# Reading a nanobody interface with YbeY

The starting design is a nanobody (VHH) modelled against the endoribonuclease YbeY from Acuticoccus. Its CDR2 loop lies across the target's strands and an adjoining helix, with CDR1 and CDR3 adding contacts nearby.

Target sequence: MLDEDVTAGPASFQASVRTDDTRWSSMDPVAITDMVLTAIAASGSAPSYNASCDVLFSDDAALQDLNTRFREKNAPTNVLAFPSGEAVTIGEPCFLGGIAISFDRCDAESKERGISMTDHTTHLTVHGVLHLLGFDHMTDEEREEMERVEVSLLAGLGIADPYEGS

Starting nanobody: QVQLVESGGGLVQPGGSLRLSCVASGFSISYFVMNWFRQAPGKEREFVAGVNGILGFIYYADSVKGRFTVSRDDAKNTVYLQMNSLKPEDTGVYYCKRNAYLGIPDLWGQGTQVTVSS

A model of the two together, with the target as the first chain:
């Protein structure tokens, strides 16, 4: 009963959502995730197969631990993505992996930029999910493509271009 | 040697309980998604339950939710499946699977037979 995962997103693209930090209670992480996955599923970036992922809304302590374990960095960060590399299995959703998002980083960054906490969290959720779908920003071409897709998805959600002025 | 070894299967009456174990060797389960699948005679293999060792998520197929519990013991490098209120339709070979992660491929165990019959 306590700490049960909640499902978000359309039937073709679902996430298990968990919240590890009670400060997220002032927001609706499940609704944010549902909105993001629905937008992606309706876009040109939708997976062509049934997909699933995990979305953890947590804090700097958890992301610092994950960053240390998987990136060899002893520091928190705003979002981490862990693609699964799982092959598509006919008749079952393909698990894409999971993302983790830090309340502390979202809060600090939204305040620094003068944007709402919800809009910033939604952007980071989009960003993380796009990584699970195979987007990256290793080259300028990859970065520009990923940012273009992010801006398009966010515009459809009523969120201003997060890269304006960069 | 990298492997998964399931145990704990057997013959049980309807309403009974079993606990399956999946012992991993050659890698740490805390770095992977670990799943249980089952295959009934004449049917395709189906997902039962799983645990994401990276982010701590737990999953159940609708058919087993409320009756089965997946858990893990990182110190023993073991994943468990506690099966309660067993039904004849739970009969099958139960497989432990380590999902692929960052270029490391899927790994399957040999399976353990569960038979629910009066």
């Amino acid at each position: 009963m306590l700490d049960e995962d909640v499902t978000a997103g359309p039937a073709s693209f679902q996430a298990s959502v968990r919240t590890d930090d009670t400060r997220w209670s002032s927001m609706d992480p499940v609704a944010i995730t549902d909105m993001v996955l629905t937008a992606i599923a309706a876009s040109g970036s939708a997976p062509s197969y049934n997909a699933s992922c995990d979305v953890l809304f947590s804090d700097d302590a958890a992301l610092q631990d994950l960053n240390t374990r998987f990136r060899e960095k002893n520091a928190p960060t705003n979002v981490l993505a862990f693609p699964s590399g799982e092959a598509v299995t006919i008749g079952e959703p393909c698990f894409l992996g999971g993302i983790a998002i830090s309340f502390d980083r979202c809060d600090a960054e939204s305040k620094e930029r003068g944007i709402s906490m919800t809009d910033h969290t939604t952007h980071l959720t989009v960003h993380g999910v796009l990584h699970l779908l195979g987007f990256d920003h290793m080259t300028d071409e990859e970065r520009e493509e990923m940012e273009r897709v992010e801006v398009s998805l966010l515009a459809g959600l009523g969120i201003a271009d997060p890269y304006e002025g960069s | 040697q990298v492997q998964l070894v399931e145990s704990g299967g057997g013959l049980v009456q309807p309403g009974g309980s079993l606990r399956l174990s999946c012992v991993a060797s050659g890698f740490s389960i805390s770095y992977f998604v670990m799943n249980w699948f089952r295959q009934a005679p004449g049917k395709e293999r189906e997902f039962v339950a799983g645990v994401n060792g990276i982010l701590g998520f737990i999953y159940y197929a609708d058919s087993v939710k409320g009756r089965f519990t997946v858990s893990r013991d990182d110190a023993k490098n073991t994943v468990y499946l506690q099966m309660n209120s067993l039904k004849p339709e739970d009969t099958g070979v139960y497989y432990c699977k380590r999902n692929a992660y960052l270029g490391i491929p899927d790994l399957w165990g040999q399976g353990t037979q569960v038979t629910v019959s009066s």

Residues are numbered sequentially along each chain, without an antibody numbering scheme. Binder I54 and L55 meet a hydrophobic patch that includes target L66, F70 and F82, while binder F57 lies over the strands bearing target R18 and D54. CDR3 reaches the target stretch from F82 to E86.

All structures and binding effects here are computed, not measured. Substitutions are always in the binder, and each design is built on and compared with the best so far, called the incumbent.

## 1. L55R

Binder L55 nestles against target L66, F82, G98 and I99. What happens when it becomes arginine?

Predicted affinity falls, and the variant cannot be placed reliably on the target. A long, charged side chain probably suits this nonpolar patch poorly.

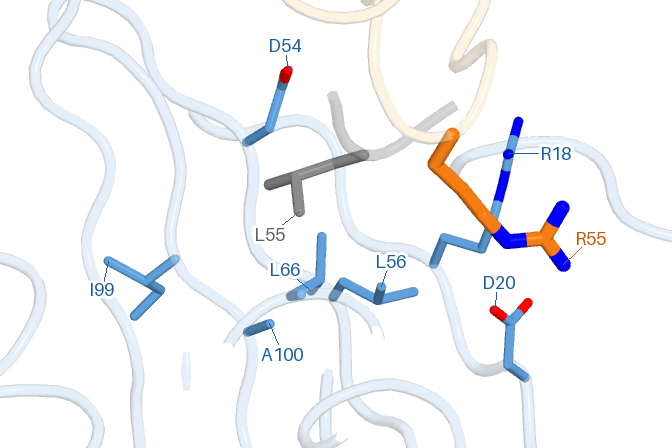
L55R overlaid on the incumbent's pose near target D54, L56, L66 and I99, with the old side chain gray, the new one orange and target residues blue. Here and below, any dashes link polar atoms that lie close in one sampled model; the text follows the consensus of the predictions, so the two can differ.

## 2. N52A/I54Q/L102V

Binder N52 hydrogen-bonds to target D54, I54 rests against target F70 and F82, and L102 grazes target P83 and S84. How does replacing all three fare?

The combination is predicted to be deleterious, and its binding geometry is uncertain. Removing a hydrogen-bonding group or setting a polar amide against aromatic rings could each be costly, but their effects cannot be separated.

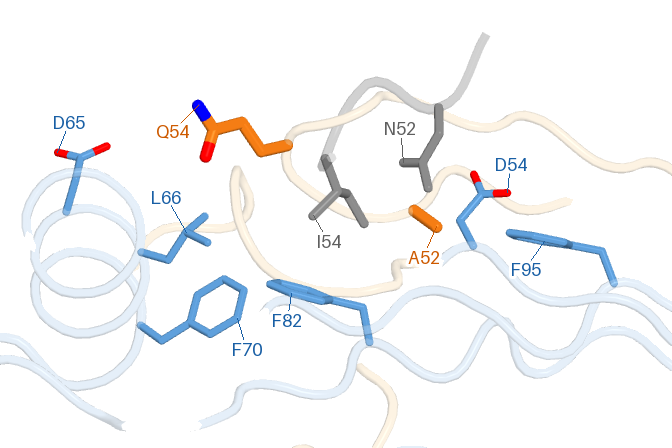
I54Q and N52A with target D54, F70, F82 and F95.

## 3. F57Y

Binder F57 covers target D5, S16 to R18 and D54 to L56. What does adding a hydroxyl to its ring do?

It is expected to hurt. No dependable pose emerges, but one plausible reading is that the site offers the hydroxyl neither room nor a hydrogen-bond partner.

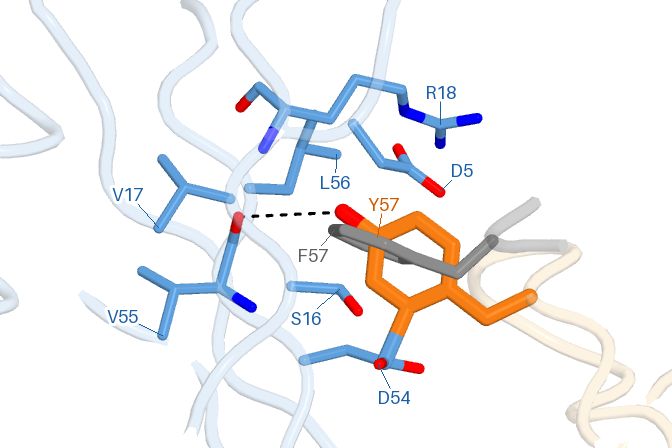
F57Y among target D5, S16, R18, D54 and L56.

## 4. V33D/G53R/G56V

Binder V33 contacts target F95, G53 brushes target R69, and the G56 backbone hydrogen-bonds to target R18. What follows from aspartate, arginine and valine at these positions?

Predicted affinity decreases, and the new contacts are unresolved. Side chains in place of the glycines may distort CDR2, or aspartate may sit badly near target F95 and the acidic E86.

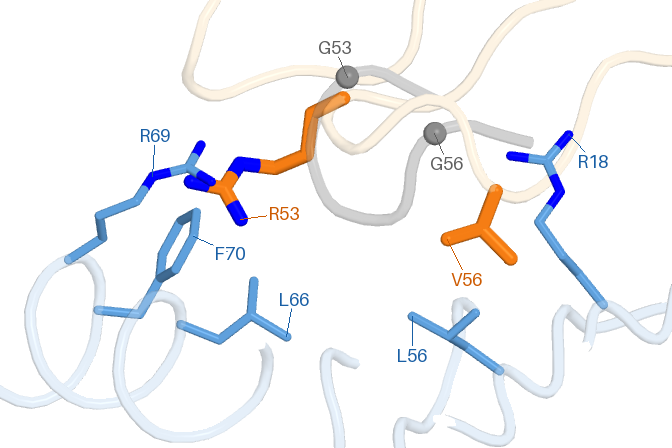
G53R and G56V superimposed on the incumbent's pose, with target R18, L56, R69 and F70.

## 5. L55F/F57L/Y59E/A100N

Binder L55 occupies the hydrophobic patch and F57 covers the strands. Binder Y59 hydrogen-bonds to target D54, while A100 skims target S84 to E86. What is the net effect of these four substitutions?

Predicted affinity is lower, with no well-defined complex. Reshaping both hydrophobic side chains may spoil the fit, and the new glutamate could repel target D54.

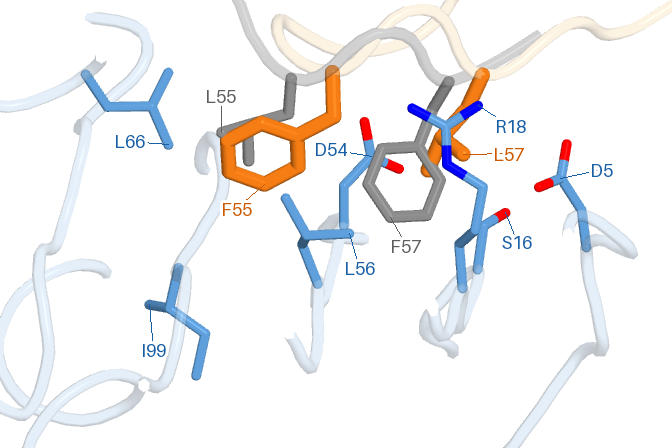
L55F and F57L beside target R18, D54, L56, L66 and I99.

## 6. L55N/F57N/Y59R

Binder L55 meets target L66 and F82, F57 meets target V55 and L56, and Y59 bonds to target D54. How do two asparagines and an arginine compare?

They are predicted to be deleterious, and the binder's placement is uncertain. Arginine could in principle pair with target D54, but any such gain is probably outweighed by the loss of nonpolar surface.

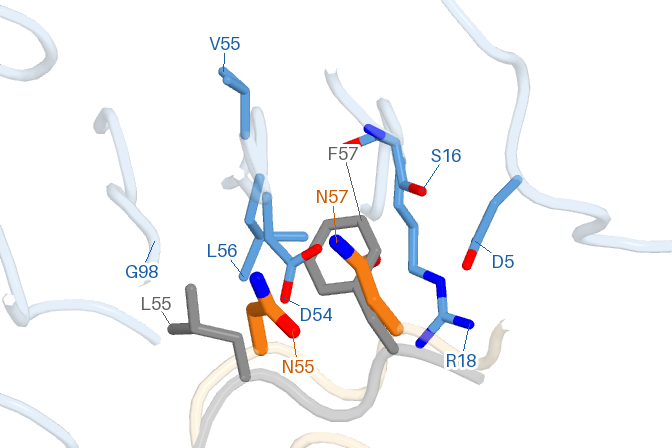
L55N and F57N laid over the incumbent's pose, with target R18, D54, L56 and G98.

## 7. L55Y

Binder L55 lies among target L66, F82, G98 and I99. What does tyrosine do in its place?

This substitution is expected to hurt, and it yields no trustworthy pose. Together with L55R, it suggests that the patch prefers a compact, nonpolar side chain.

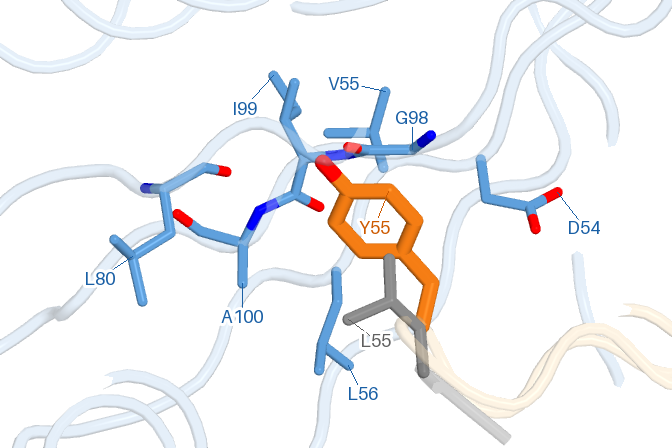
L55Y overlaid on the incumbent's pose near target L56, L80, G98 and I99.

## 8. Y101G

Binder Y101 leans on target F82 and P83 and forms a backbone-to-backbone hydrogen bond with target S84. What happens when its side chain is removed?

Predicted affinity rises sharply, and Y101G becomes the incumbent. The glycine only grazes target S84 to E86, but contacts shift in CDR2. Binder N52 trades its bond to target D54 for contact with target F95, L55 reaches target L56, and Y59 hydrogen-bonds to target S16. The tyrosine may have hindered the binder's seating, or glycine may allow a more comfortable CDR3 shape.

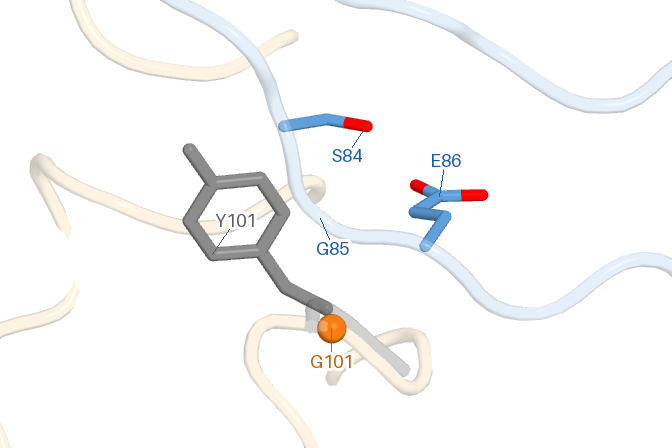
Y101G with the earlier binder laid onto the new pose, beside target S84, G85 and E86.

## 9. N99L

Binder N99 lies against target E86 and hydrogen-bonds to it. How does the similarly sized leucine perform?

Predicted affinity falls steeply. Leucine touches target E86 and F95 but cannot make the hydrogen bond, and the CDR2 contacts largely revert to their starting pattern. Covering a carboxylate without offering it a donor is a likely cost.

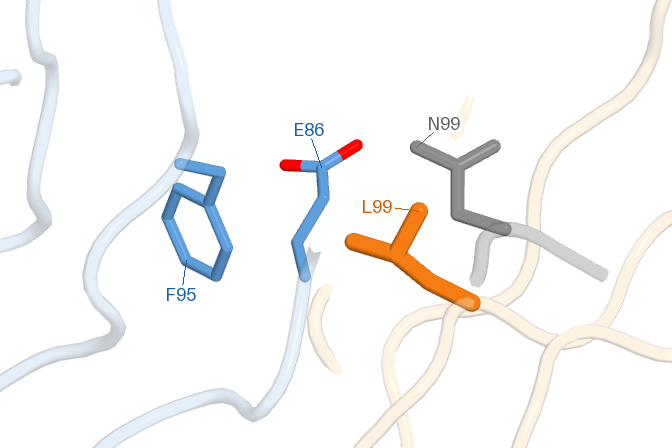
N99L with target E86 and F95.

## 10. Y31R/V33T/I58T/A100P

Binder Y31 rests on target F70 and V33 on target F95. Binder I58 and A100 lightly touch target R18 and E86, respectively. Where does this combination take predicted affinity?

Predicted affinity increases, and all four substitutions join Y101G in the incumbent. Binder R31 keeps the contact with target F70, T33 hydrogen-bonds to target E86, and T58 and P100 remain peripheral. Threonine adds a donor while keeping valine's branched shape, a plausible source of the gain, though no design isolates it.

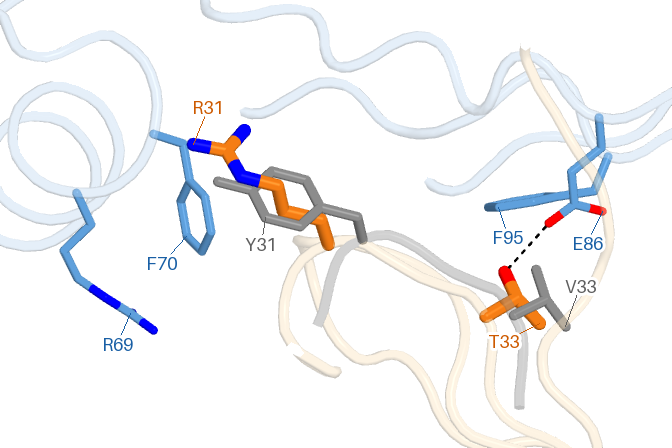
V33T and Y31R with target R69, F70, E86 and F95.

## 11. T33I/I54V/F57Y/G101N

Binder T33 bonds to target E86, I54 meets target F70 and F82, F57 covers the strands, and G101 skims target G85 and E86. What comes of changing them together?

The set is predicted to be strongly deleterious, with no reliable binding geometry. Isoleucine removes the hydroxyl that served target E86, and F57Y is already unfavorable alone in design 3. The other substitutions may add to the cost.

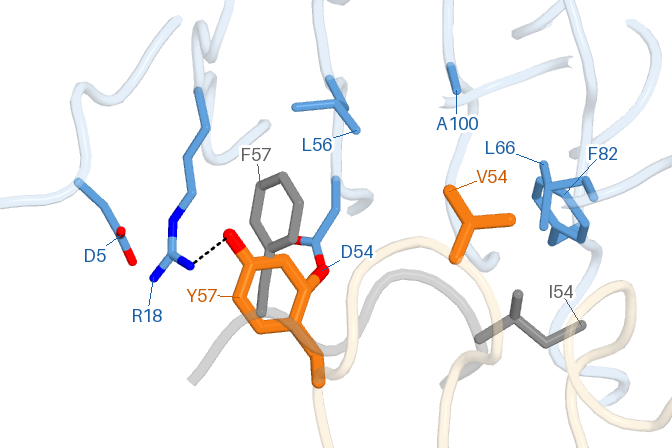
F57Y and I54V near target R18, D54, L56, L66 and F82.

## 12. S30W/T33G/G56E

Binder S30 touches target F70, T33 bonds to target E86, and G56 brushes target R18. How do tryptophan, glycine and glutamate fare here?

Predicted affinity is much lower. Binder W30 finds no lasting contact, G33 bonds to target E86 through its backbone, and E56 only grazes target R18. Binder P100 gains a backbone hydrogen bond with target A87, but framework residue D74 loses a salt bridge to target R69. Losing that bridge, the threonine hydroxyl and the serine's contact may together explain the drop.

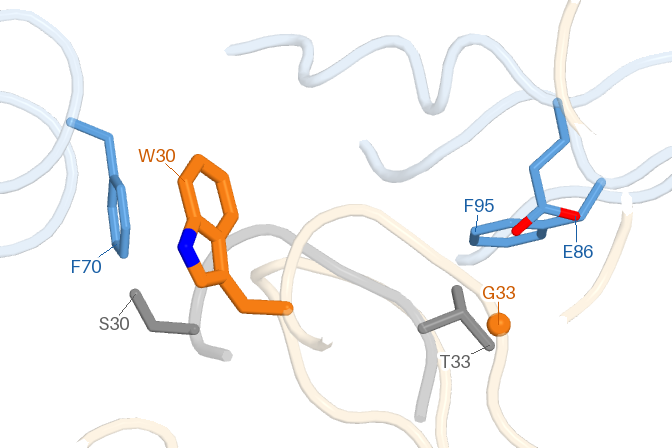
T33G and S30W with target F70, E86 and F95.

## 13. R31V/G56P/G101M

Binder R31 lies against target F70, G56 lightly touches target R18, and G101 skims target G85 and E86. What is the effect of these three substitutions?

They are expected to hurt considerably. Binder V31 still meets target F70, P56 contacts target L56 and makes a backbone bond to target R18, and M101 brushes target S84. However, binder T33, S30 and N52 lose their respective contacts with target E86, F70 and F95. Replacing the flexible glycines may shift the loops.

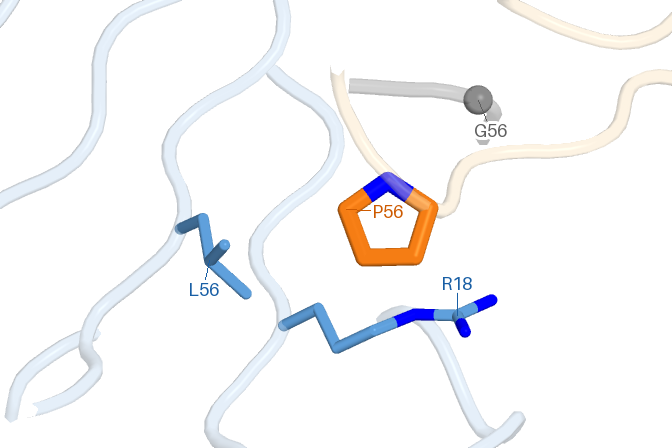
G56P beside target R18 and L56.

## 14. S30Q

Binder S30 sits against target F70. Does a longer polar side chain change anything?

S30Q is predicted to be neutral, so the incumbent stays. Glutamine keeps the same contact and adds no other, which suggests that its extra length goes unused.

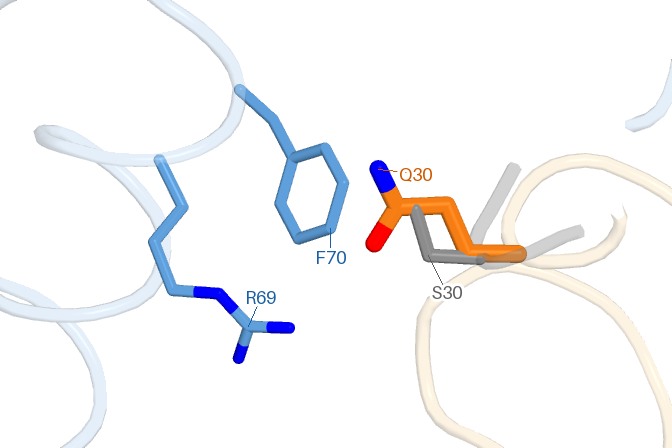
S30Q with target R69 and F70.

## 15. N52D/I54V/F57H

Binder N52 contacts target F95, I54 meets target F70 and F82, and F57 spans target S16, R18 and D54 to L56. How does this version of CDR2 compare?

Predicted affinity decreases greatly, and no pose can be trusted. Aspartate may repel target D54, while valine and histidine offer less hydrophobic surface. No single cause can be assigned.

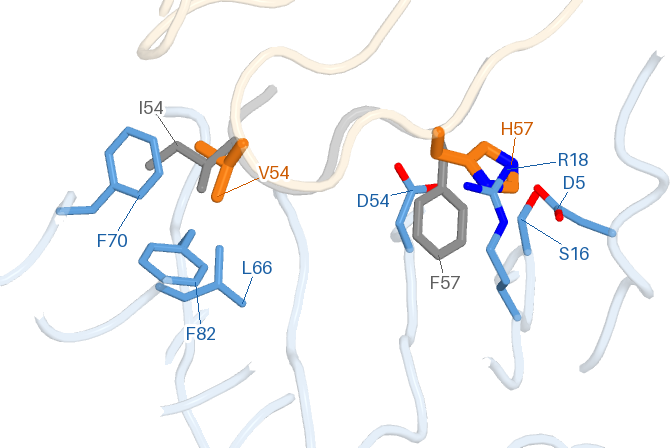
F57H and I54V superimposed on the incumbent's pose, with target R18, D54, F70 and F82.

## 16. L55F

Binder L55 contacts target L66, F82, G98 and I99. What does phenylalanine do here as the only substitution?

Predicted affinity falls. The ring keeps those contacts and also reaches target D54, L56 and A100, while binder N52 regains its bond to target D54. The contacts alone do not explain the loss. Crowding is a possibility, consistent with the arginine and tyrosine results.

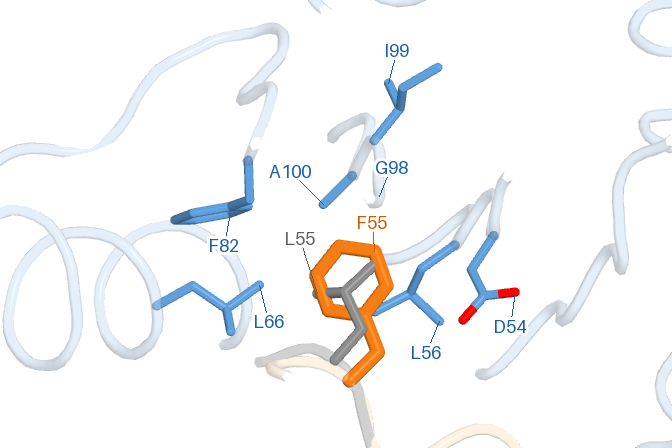
L55F among target D54, L56, L66, F82, I99 and A100.

## 17. I54F

Binder I54 rests against target F70 and F82. What happens when it too becomes aromatic?

Predicted affinity is essentially unchanged, and the incumbent is kept. The ring retains both partners, and binder R31, T33 and N52 gain hydrogen bonds. Meanwhile, binder L55 loses contact with target I99, and binder Y59 with target S16. The gains and losses may cancel.

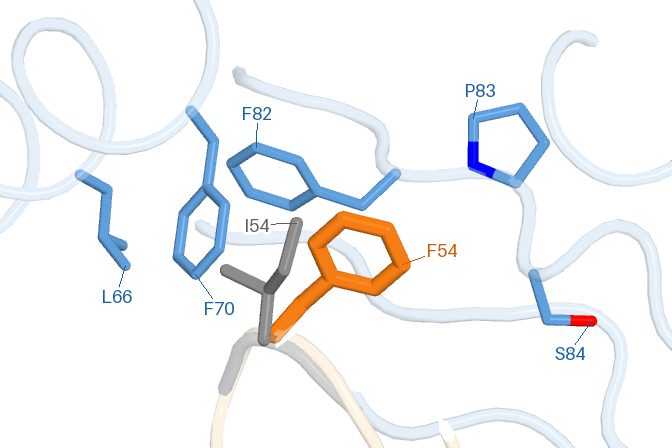
I54F beside target L66, F70, F82 and P83.

## 18. Y59K/I104T/D106E

Binder Y59 touches and hydrogen-bonds to target S16 and D54, whereas binder I104 and D106 have no persistent target contact. What results from replacing all three?

The combination is predicted to be beneficial and becomes the incumbent. None of the new residues holds a steady contact, but binder R31 gains a hydrogen bond to the backbone of target F70, and binder N52 gains one to target D54. Lysine may complement the nearby negative charge from a distance, although the contacts leave the cause unclear.

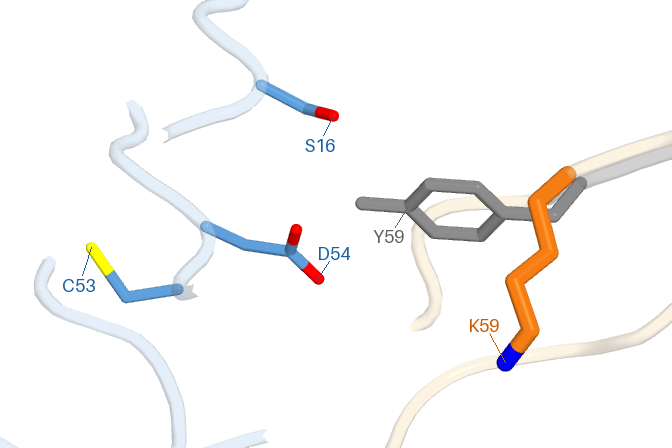
Y59K with target S16, C53 and D54.

## What this target wants from a binder

The best design overall is design 18, which carries Y31R/V33T/I58T/Y59K/A100P/Y101G/I104T/D106E. Its predicted affinity is much higher than that of the starting design, and its interface is modelled with confidence.

Final nanobody: QVQLVESGGGLVQPGGSLRLSCVASGFSISRFTMNWFRQAPGKEREFVAGVNGILGFTKYADSVKGRFTVSRDDAKNTVYLQMNSLKPEDTGVYYCKRNPGLGTPELWGQGTQVTVSS

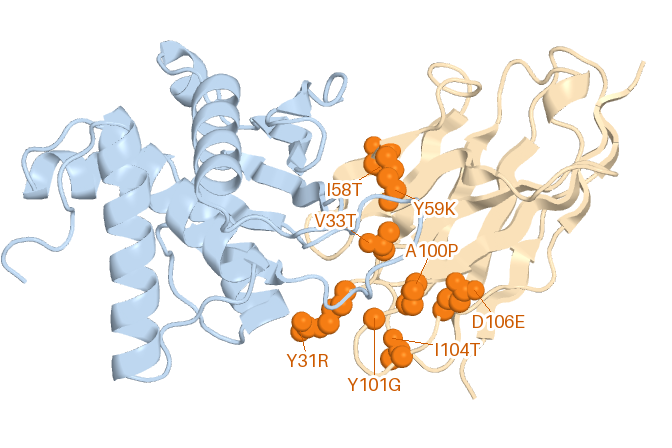
The whole final complex, with the target pale blue, the binder pale orange and side chains that differ from the start as orange spheres.

The predictions favor a closely fitted hydrophobic center in CDR2: leucine at binder position 55 against target L66, F82, G98 and I99, and phenylalanine at 57 over the strands. Binder position 54 accepts either isoleucine or phenylalanine against target F70 and F82.

Around this center they favor polar partners, especially hydrogen-bond donors for target E86, supplied by binder N99 and T33. In the final model, binder R31 bonds to the backbone of target F70, N52 to target D54, and T58 to target R18, while binder D74 forms a salt bridge with target R69. In CDR3, glycine at 101 gives the one large predicted gain traceable to a single substitution, and its neighbors P100 and L102 pair backbone to backbone with target A87 and G85.

The predictions argue against bulkier or charged residues at binder position 55, tyrosine at 57 or 101, and leucine at 99. Other replacements of binder F57, and any tested replacement of G53 or G56, also accompany lower predicted affinity, but that evidence comes only from combined substitutions.